The starting design was a 70-residue minibinder against 2-amino-4-hydroxy-6-hydroxymethyldihydropteridine pyrophosphokinase, a folate biosynthesis enzyme, from Bacteroidota. It sat with its first strand paired against a target strand, backbone to backbone, while side chains from its second and third strands reached a neighboring target helix. All structures and binding changes described here were computed with a model, and none was measured.

Target sequence: MLFRTVYIGVGSNLGERKAILEEGIALLERELVEIKSIKSLTESPIYETQAWGMPEGTPAFLNLVVAIETDLELEDLLKILLEVEKECGRKRSETEGYSDRTLDLDILLDGDTTLKTSDLEIPHPRLSERRFVLQPLADLDSGMVIPGSGMSVGEALEVCPKEPEVRLF

Starting binder, which served as the first baseline: MEYGPAHVRIKNDEKLPGPLYIIRLSLYEKVDGKPVYIGYLEISMPESEYSEEMFEKGKEFLIKLFELIK

Predicted structure:
Amino acid sequence: MLFRTVYIGVGSNLGERKAILEEGIALLERELVEIKSIKSLTESPIYETQAWGMPEGTPAFLNLVVAIETDLELEDLLKILLEVEKECGRKRSETEGYSDRTLDLDILLDGDTTLKTSDLEIPHPRLSERRFVLQPLADLDSGMVIPGSGMSVGEALEVCPKEPEVRLF
Amino acid sequence: MEYGPAHVRIKNDEKLPGPLYIIRLSLYEKVDGKPVYIGYLEISMPESEYSEEMFEKGKEFLIKLFELIK
């Protein structure tokens, strides 16, 4: 497979949120380097978003997007993302007795690819409705067209719901 | 010990007007005929100094450094 850019959403709402994001990105980079499947990894700024529509007491999220230049097939990339999520979240789940995640990694976009399987949907569903995804994505490439929507990331950001508020962290 | 592909990591640094560019040359050790990642050599620069030409120069420099220390 040729190298191309895949966009990954990165989020955390439990514990040392920023440190967890950084550890997760470092583990992802390491896995891709180990198999020689990376040319670049670009991080957006980090944003904070309140946990609207979630149970009372749910902590605010920190989110960013990373752009990864890789030659991996999406299924193999997904396996790596799941492994990184488990590694970063496993310790806290065991100590709290509640199976809550501390790190979320989601494949958002892969060029003009459209795909829906039992395990993966590209573009990520409701991407165009989520300001906490669109804002960091726009920081990386505002002019990129979201497949199937007819809109660029920047256009989607202009029309998406303004709440919950997304603030630079 | 041997080196592998180089890549670039681009991240924000609050102290800089733009992102920090980090060129990394991967390092491996062969264990039972398989490469095992053991780390990297790196050089960092601000966005104003980075280009595709600078990536190639940085990679070449890191390879030369590897040959000196291996």

The first variant combined H7K and N12T. Binder H7, on the first strand, had hydrogen-bonded to target E29 and lain against I38 and K39, while binder N12, in the following loop, had hydrogen-bonded to the target backbone at E43 and S44 and touched P45. The pair was predicted to be very harmful. No reliable bound structure emerged, so there were no new contacts to interpret, and neither mutation could be blamed alone.

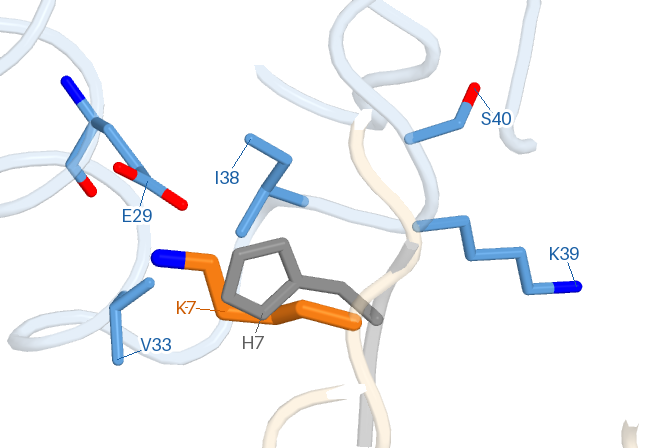
H7K laid onto the earlier design's pose, with the old side chain in gray, the new one in orange and target residues, including E29, I38 and K39, in blue. Each close-up shows one of several predicted models, with close polar atoms joined by dashes; the discussion ignores those that don't recur across predictions.

Y37E changed a third-strand tyrosine that had rested on target R30, V33 and E34. This too was predicted to be very harmful. The glutamate formed a salt bridge with target R30 but also sat close to the negative E34. Charge repulsion and the loss of the ring's packing probably outweighed the new ion pair.

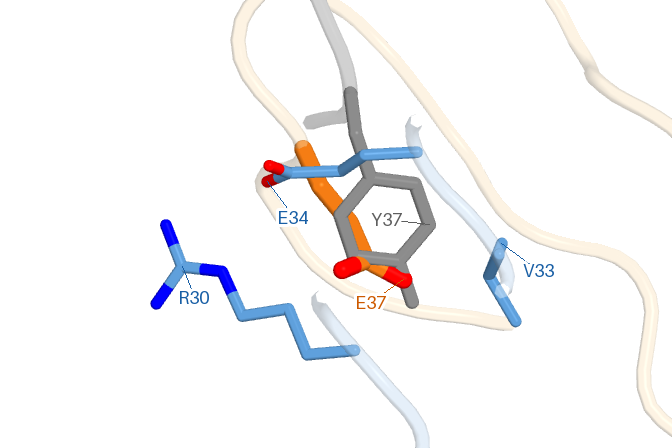
Y37E beside target R30, V33 and E34.

A6F placed a large ring in the loop just before the first strand, where alanine had only grazed target I38. The prediction was that it would be severely harmful, and the binder could no longer be placed with confidence. The contacts did not explain why, though the ring may have been too bulky for that loop.

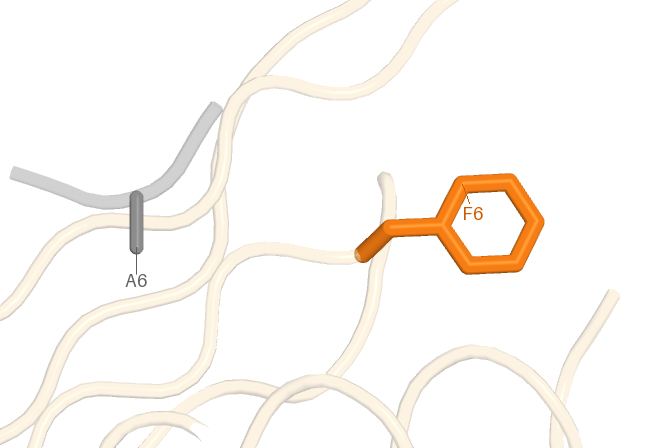
A6F laid onto the earlier design's pose, with no target residue close enough to draw.

H7Y replaced the histidine that hydrogen-bonded to target E29 and packed against E29, I38 and K39. It was predicted to be harmless, with no real gain, so histidine stayed. Tyrosine kept those interactions and also reached target V33, which suggested that either ring could supply the packing and polar group this spot used.

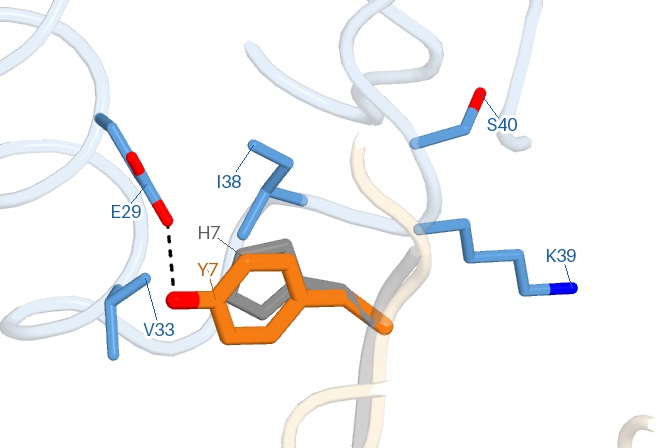
H7Y among target E29, V33, I38, K39 and S40.

Y37L put leucine in place of the tyrosine lying across target R30, V33 and E34. This mutation was predicted to be helpful, and the variant became the baseline. Leucine covered the same residues, its backbone hydrogen-bonded to target R30, and binder Y40 gained a contact with target V33. The patch probably suited a nonpolar side chain despite its charges, since arginine and glutamate have hydrocarbon stems that can form a packing surface alongside valine.

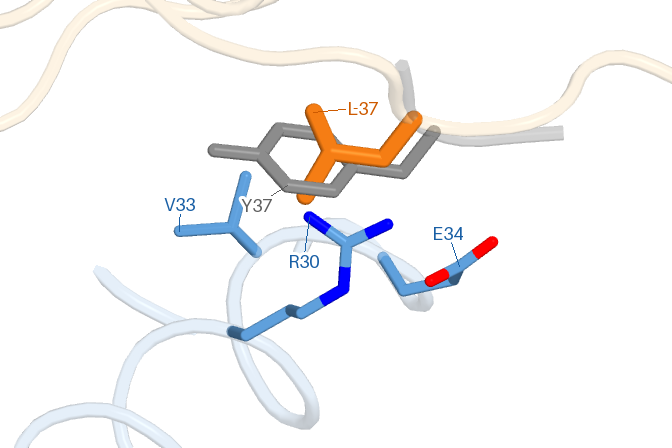
Y37L against target R30, V33 and E34.

L37F then exchanged that leucine, on the same helical patch, for an aromatic ring with no hydroxyl. The swap was predicted to be harmless, and leucine was retained. Phenylalanine touched target R30 and E34 but lacked the V33 contact and the backbone hydrogen bond. Nonpolar character therefore seemed to matter more than either of those particular interactions.

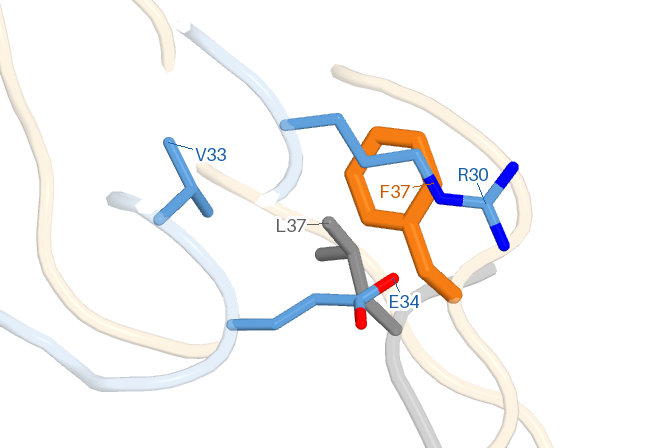
L37F next to target R30, V33 and E34.

P35K altered a third-strand proline that had just brushed target E34. Predicted binding was essentially unchanged, and the baseline kept its proline. The lysine found no lasting partner on the target, and binder N12 lost its hydrogen bond to the backbone of target S44. Simply putting a positive charge near a glutamate had not produced a salt bridge.

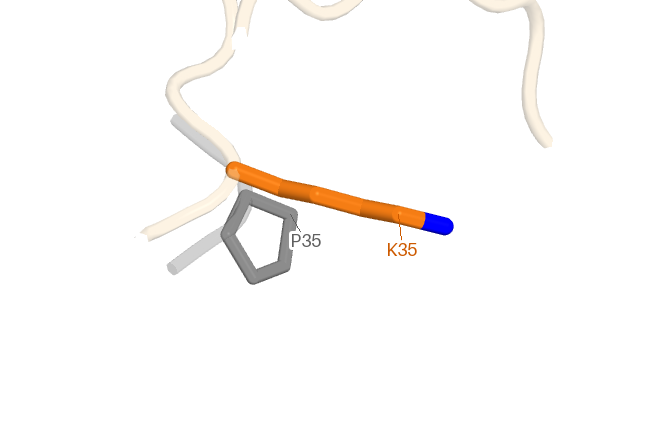
P35K, with no target residue near enough to be shown.

V8E and R9E came together in the middle of the first strand. Binder V8 had paired through its backbone with target K39 and L41 and touched S40, and binder R9 had formed salt bridges with target E29 and E43. The combination was predicted to be highly harmful and gave no trustworthy pose. Reversing a charge between target glutamates was a plausible cause, but so was losing a strand-favoring valine, and this variant could not separate them.

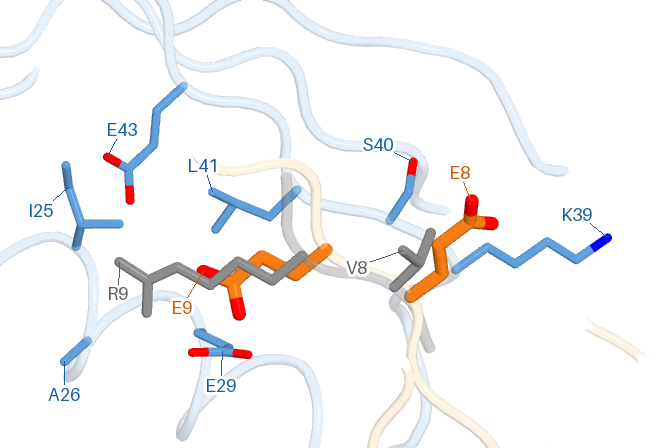
V8E and R9E laid onto the earlier design's pose, near target residues including E29, K39, S40, L41 and E43.

R24D reversed the charge of a second-strand arginine that had been salt-bridged to target E29. It was predicted to be harmful. The aspartate paired with target R30 but was left near the like-charged E29. Other contacts shifted too: binder E2 gained a salt bridge to target K36, while binder R9 lost its bridge to target E43. Turning attraction to E29 into repulsion likely cost more than the new pairings returned.

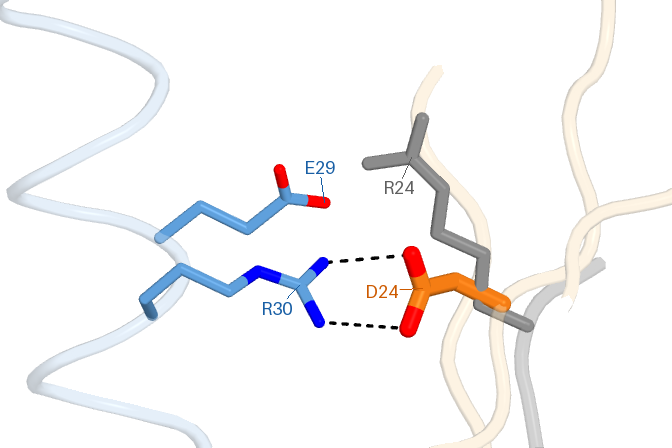
R24D with target E29 and R30.

E14D shortened an acidic side chain in the loop after the first strand, where glutamate had made a salt bridge with target K18. The change was predicted to be harmless and was not carried forward. Aspartate hardly reached K18, so the original bridge had probably contributed little, as is common for ion pairs exposed to water.

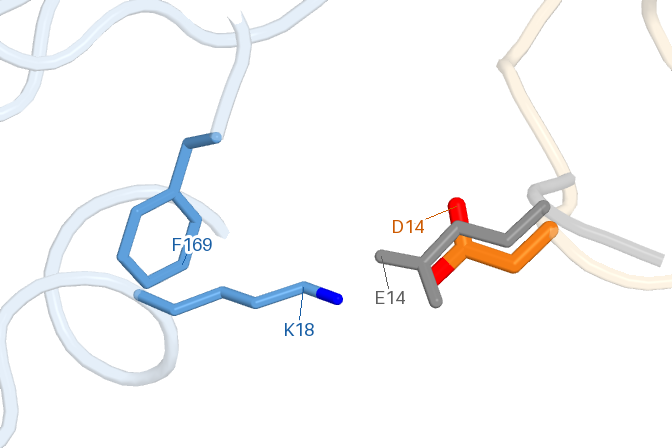
E14D near target K18 and F169.

Y28D removed a second-strand tyrosine that had hydrogen-bonded to the backbone of target V33 and leaned on K36. In the prediction this was neutral, and the baseline stood. Aspartate kept only a faint contact with target K36, implying that the tyrosine's interactions were worth less than they looked.

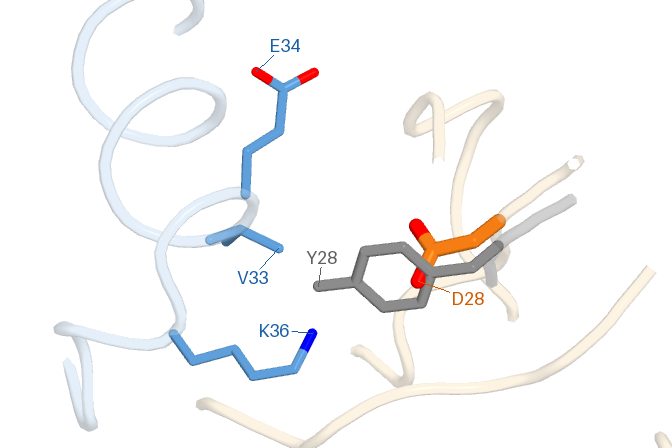
Y28D alongside target V33, E34 and K36.

P35H put histidine in place of the proline at the fringe of target E34. It was predicted to be harmless, without earning a place in the baseline. Histidine also merely skimmed E34. Together with the lysine variant, this suggested that binder position 35 lay outside the working interface.

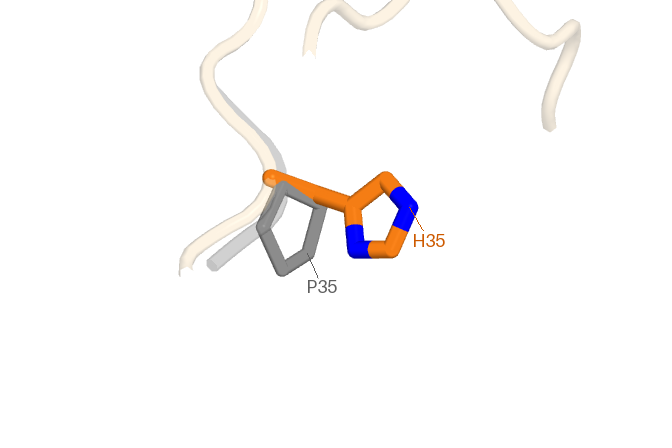
P35H, with no target residue within drawing distance.

L37H replaced the leucine that packed against target R30, V33 and E34 and hydrogen-bonded through its backbone to R30. This one was predicted to be harmful. Histidine touched the same residues without that hydrogen bond, but phenylalanine had lost the bond at no evident cost. Polarity was the likelier explanation, since leucine and phenylalanine were the favored residues here, while tyrosine, histidine and glutamate all carried polar groups.

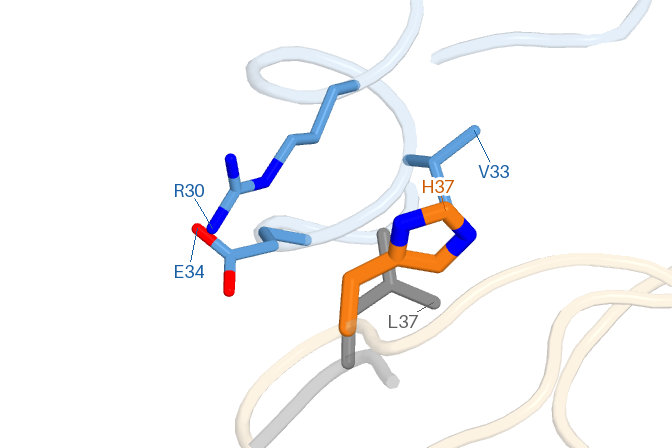
L37H facing target R30, V33 and E34.

E14P introduced proline where the loop glutamate had paired with target K18. It was predicted to be helpful and joined Y37L in the baseline. The salt bridge gave way to packing against target L168. Nearby, binder N12 gained a backbone-to-backbone hydrogen bond with target E43 and traded its hydrogen bond to S44 for a packing contact. Proline may have stiffened the loop in a shape that extended the strand pairing, while offering a nonpolar surface that neither acid could.

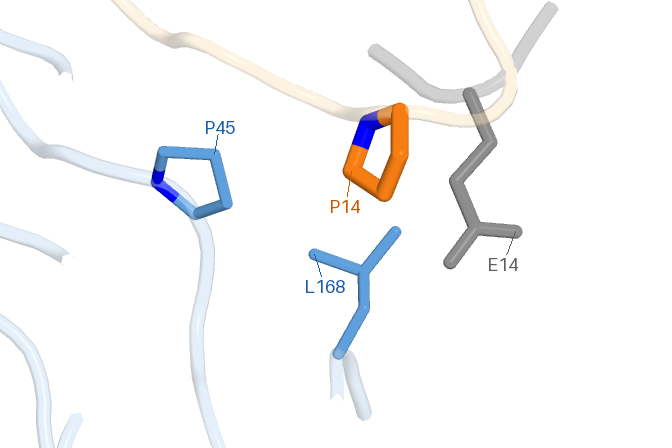
E14P by target P45 and L168, with the old binder laid onto the new pose.

S26P and Y28L were made together on the second strand. The serine had scarcely touched target V33, and the tyrosine had hydrogen-bonded to that residue's backbone. The pair was predicted to be helpful, so both entered the baseline. Binder P26 packed against target V33, which binder L28 only brushed. The surrounding contacts rearranged, with binder P5 moving onto V33 as binder L37 and Y40 came off it. A better nonpolar fit around this valine was a reasonable inference, although neither mutation was tested alone, and proline often disrupts strands in other settings.

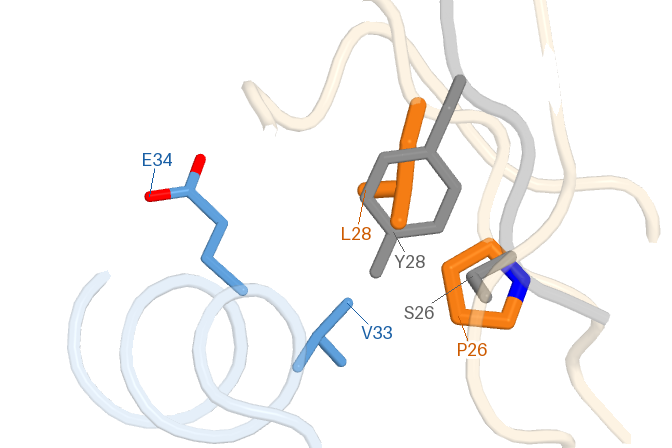
S26P and Y28L beside target V33 and E34.

The next variant combined P5R and I10V. Binder P5, in the opening loop, had contacted target V33 and K36, and binder I10 had paired through its backbone with target L41 and E43 while touching T42. Together they were predicted to be harmless, and neither was kept. Arginine lay against target F3 and K36 and hydrogen-bonded to the K36 backbone, and valine preserved the isoleucine's interactions. Binder R9 and R24 lost some packing, so gains and losses may have canceled.

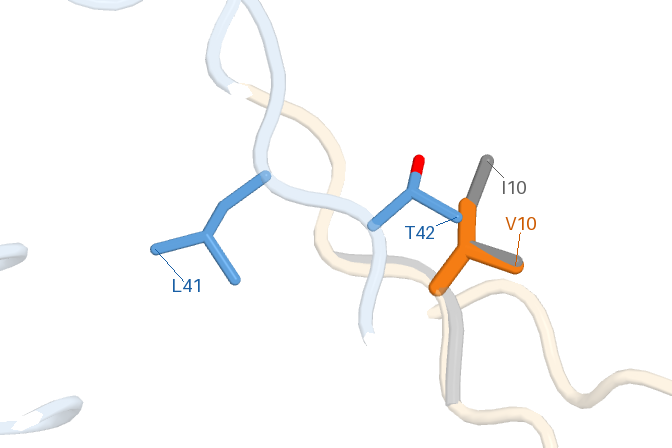
I10V next to target L41 and T42.

V8T added polarity to the first-strand valine, whose backbone paired with target K39 and L41 and which also rested on S40. Modelled binding stayed about level, and valine remained. Threonine lost the S40 contact but held the backbone hydrogen bonds. Both residues are beta-branched and comfortable in strands, which was probably the main requirement here.

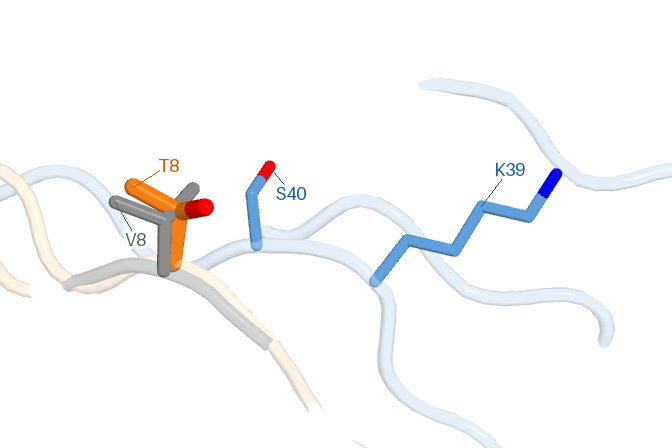
V8T with target K39 and S40.

N12F replaced the loop asparagine that hydrogen-bonded to the backbone of target E43 and sat against S44 and P45. The mutation was predicted to be harmless and was left out of the baseline. Phenylalanine kept the backbone pairing with E43 and spread its packing to target T42 and L140, but could not make asparagine's side-chain hydrogen bond. The extra surface apparently just offset that loss.

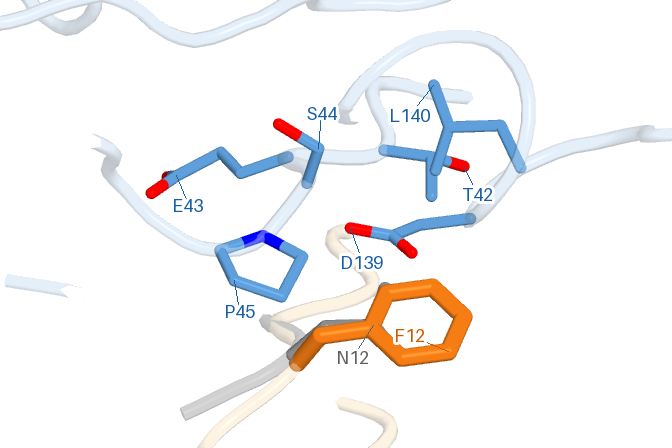
N12F among target T42, E43, S44, P45, D139 and L140.

A6P changed the loop alanine that lay in glancing contact with target I38. It made no appreciable difference to predicted binding, and alanine stayed. Proline touched I38 just as lightly, while binder R9 lost its packing against target E29 and L41. Set beside A6F, this suggested that the position accepted compact residues but not a large ring.

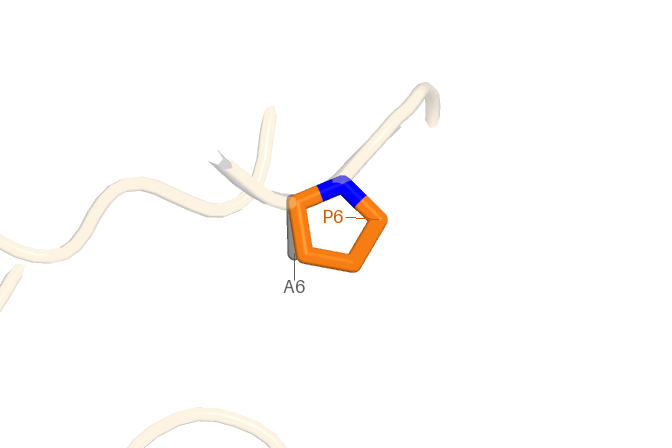
A6P, with no target residue close enough to appear.

The best design overall carried E14P, S26P, Y28L and Y37L. It had a confidently modelled interface and was predicted to bind far better than the starting design.

Final binder sequence: MEYGPAHVRIKNDPKLPGPLYIIRLPLLEKVDGKPVLIGYLEISMPESEYSEEMFEKGKEFLIKLFELIK

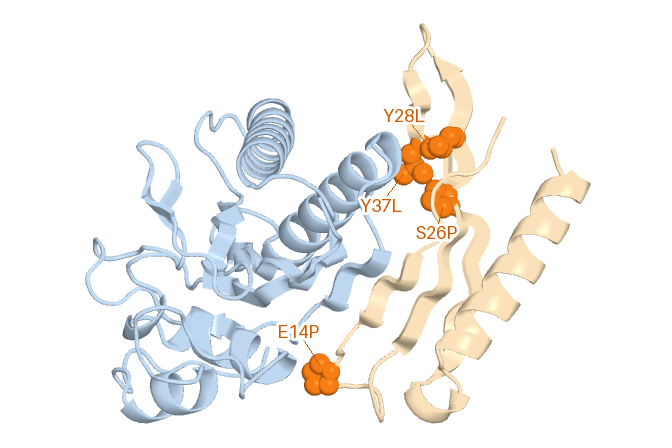
The whole final complex, with the target in pale blue, the binder in pale orange and the side chains that differ from the start as orange spheres.

Taken together, the predictions favored a binder whose first strand paired with target K39, L41 and E43 through the backbone of binder positions 8 and 10. Beta-branched residues suited both, with valine or threonine at 8 and isoleucine or valine at 10. Around that pairing, the favored designs had a hydrogen-bonding ring, histidine or tyrosine, at binder position 7, and arginines at 9 and 24 facing the acidic surface of target E29 and E43.

Beyond that core, the predictions favored nonpolar side chains: leucine or phenylalanine at binder position 37 against the target helix, proline at 26 together with leucine at 28 near target V33, and proline at 14 against target L168. Binder position 35 was tolerant, and position 12 accepted asparagine or phenylalanine. The changes to avoid were an acid at binder position 24, a polar or charged residue at 37, a bulky ring at 6, and the combinations H7K with N12T and V8E with R9E. A new salt bridge to target R30 did not pay off in predicted binding from either position that formed one, probably because each acid also landed beside a target glutamate.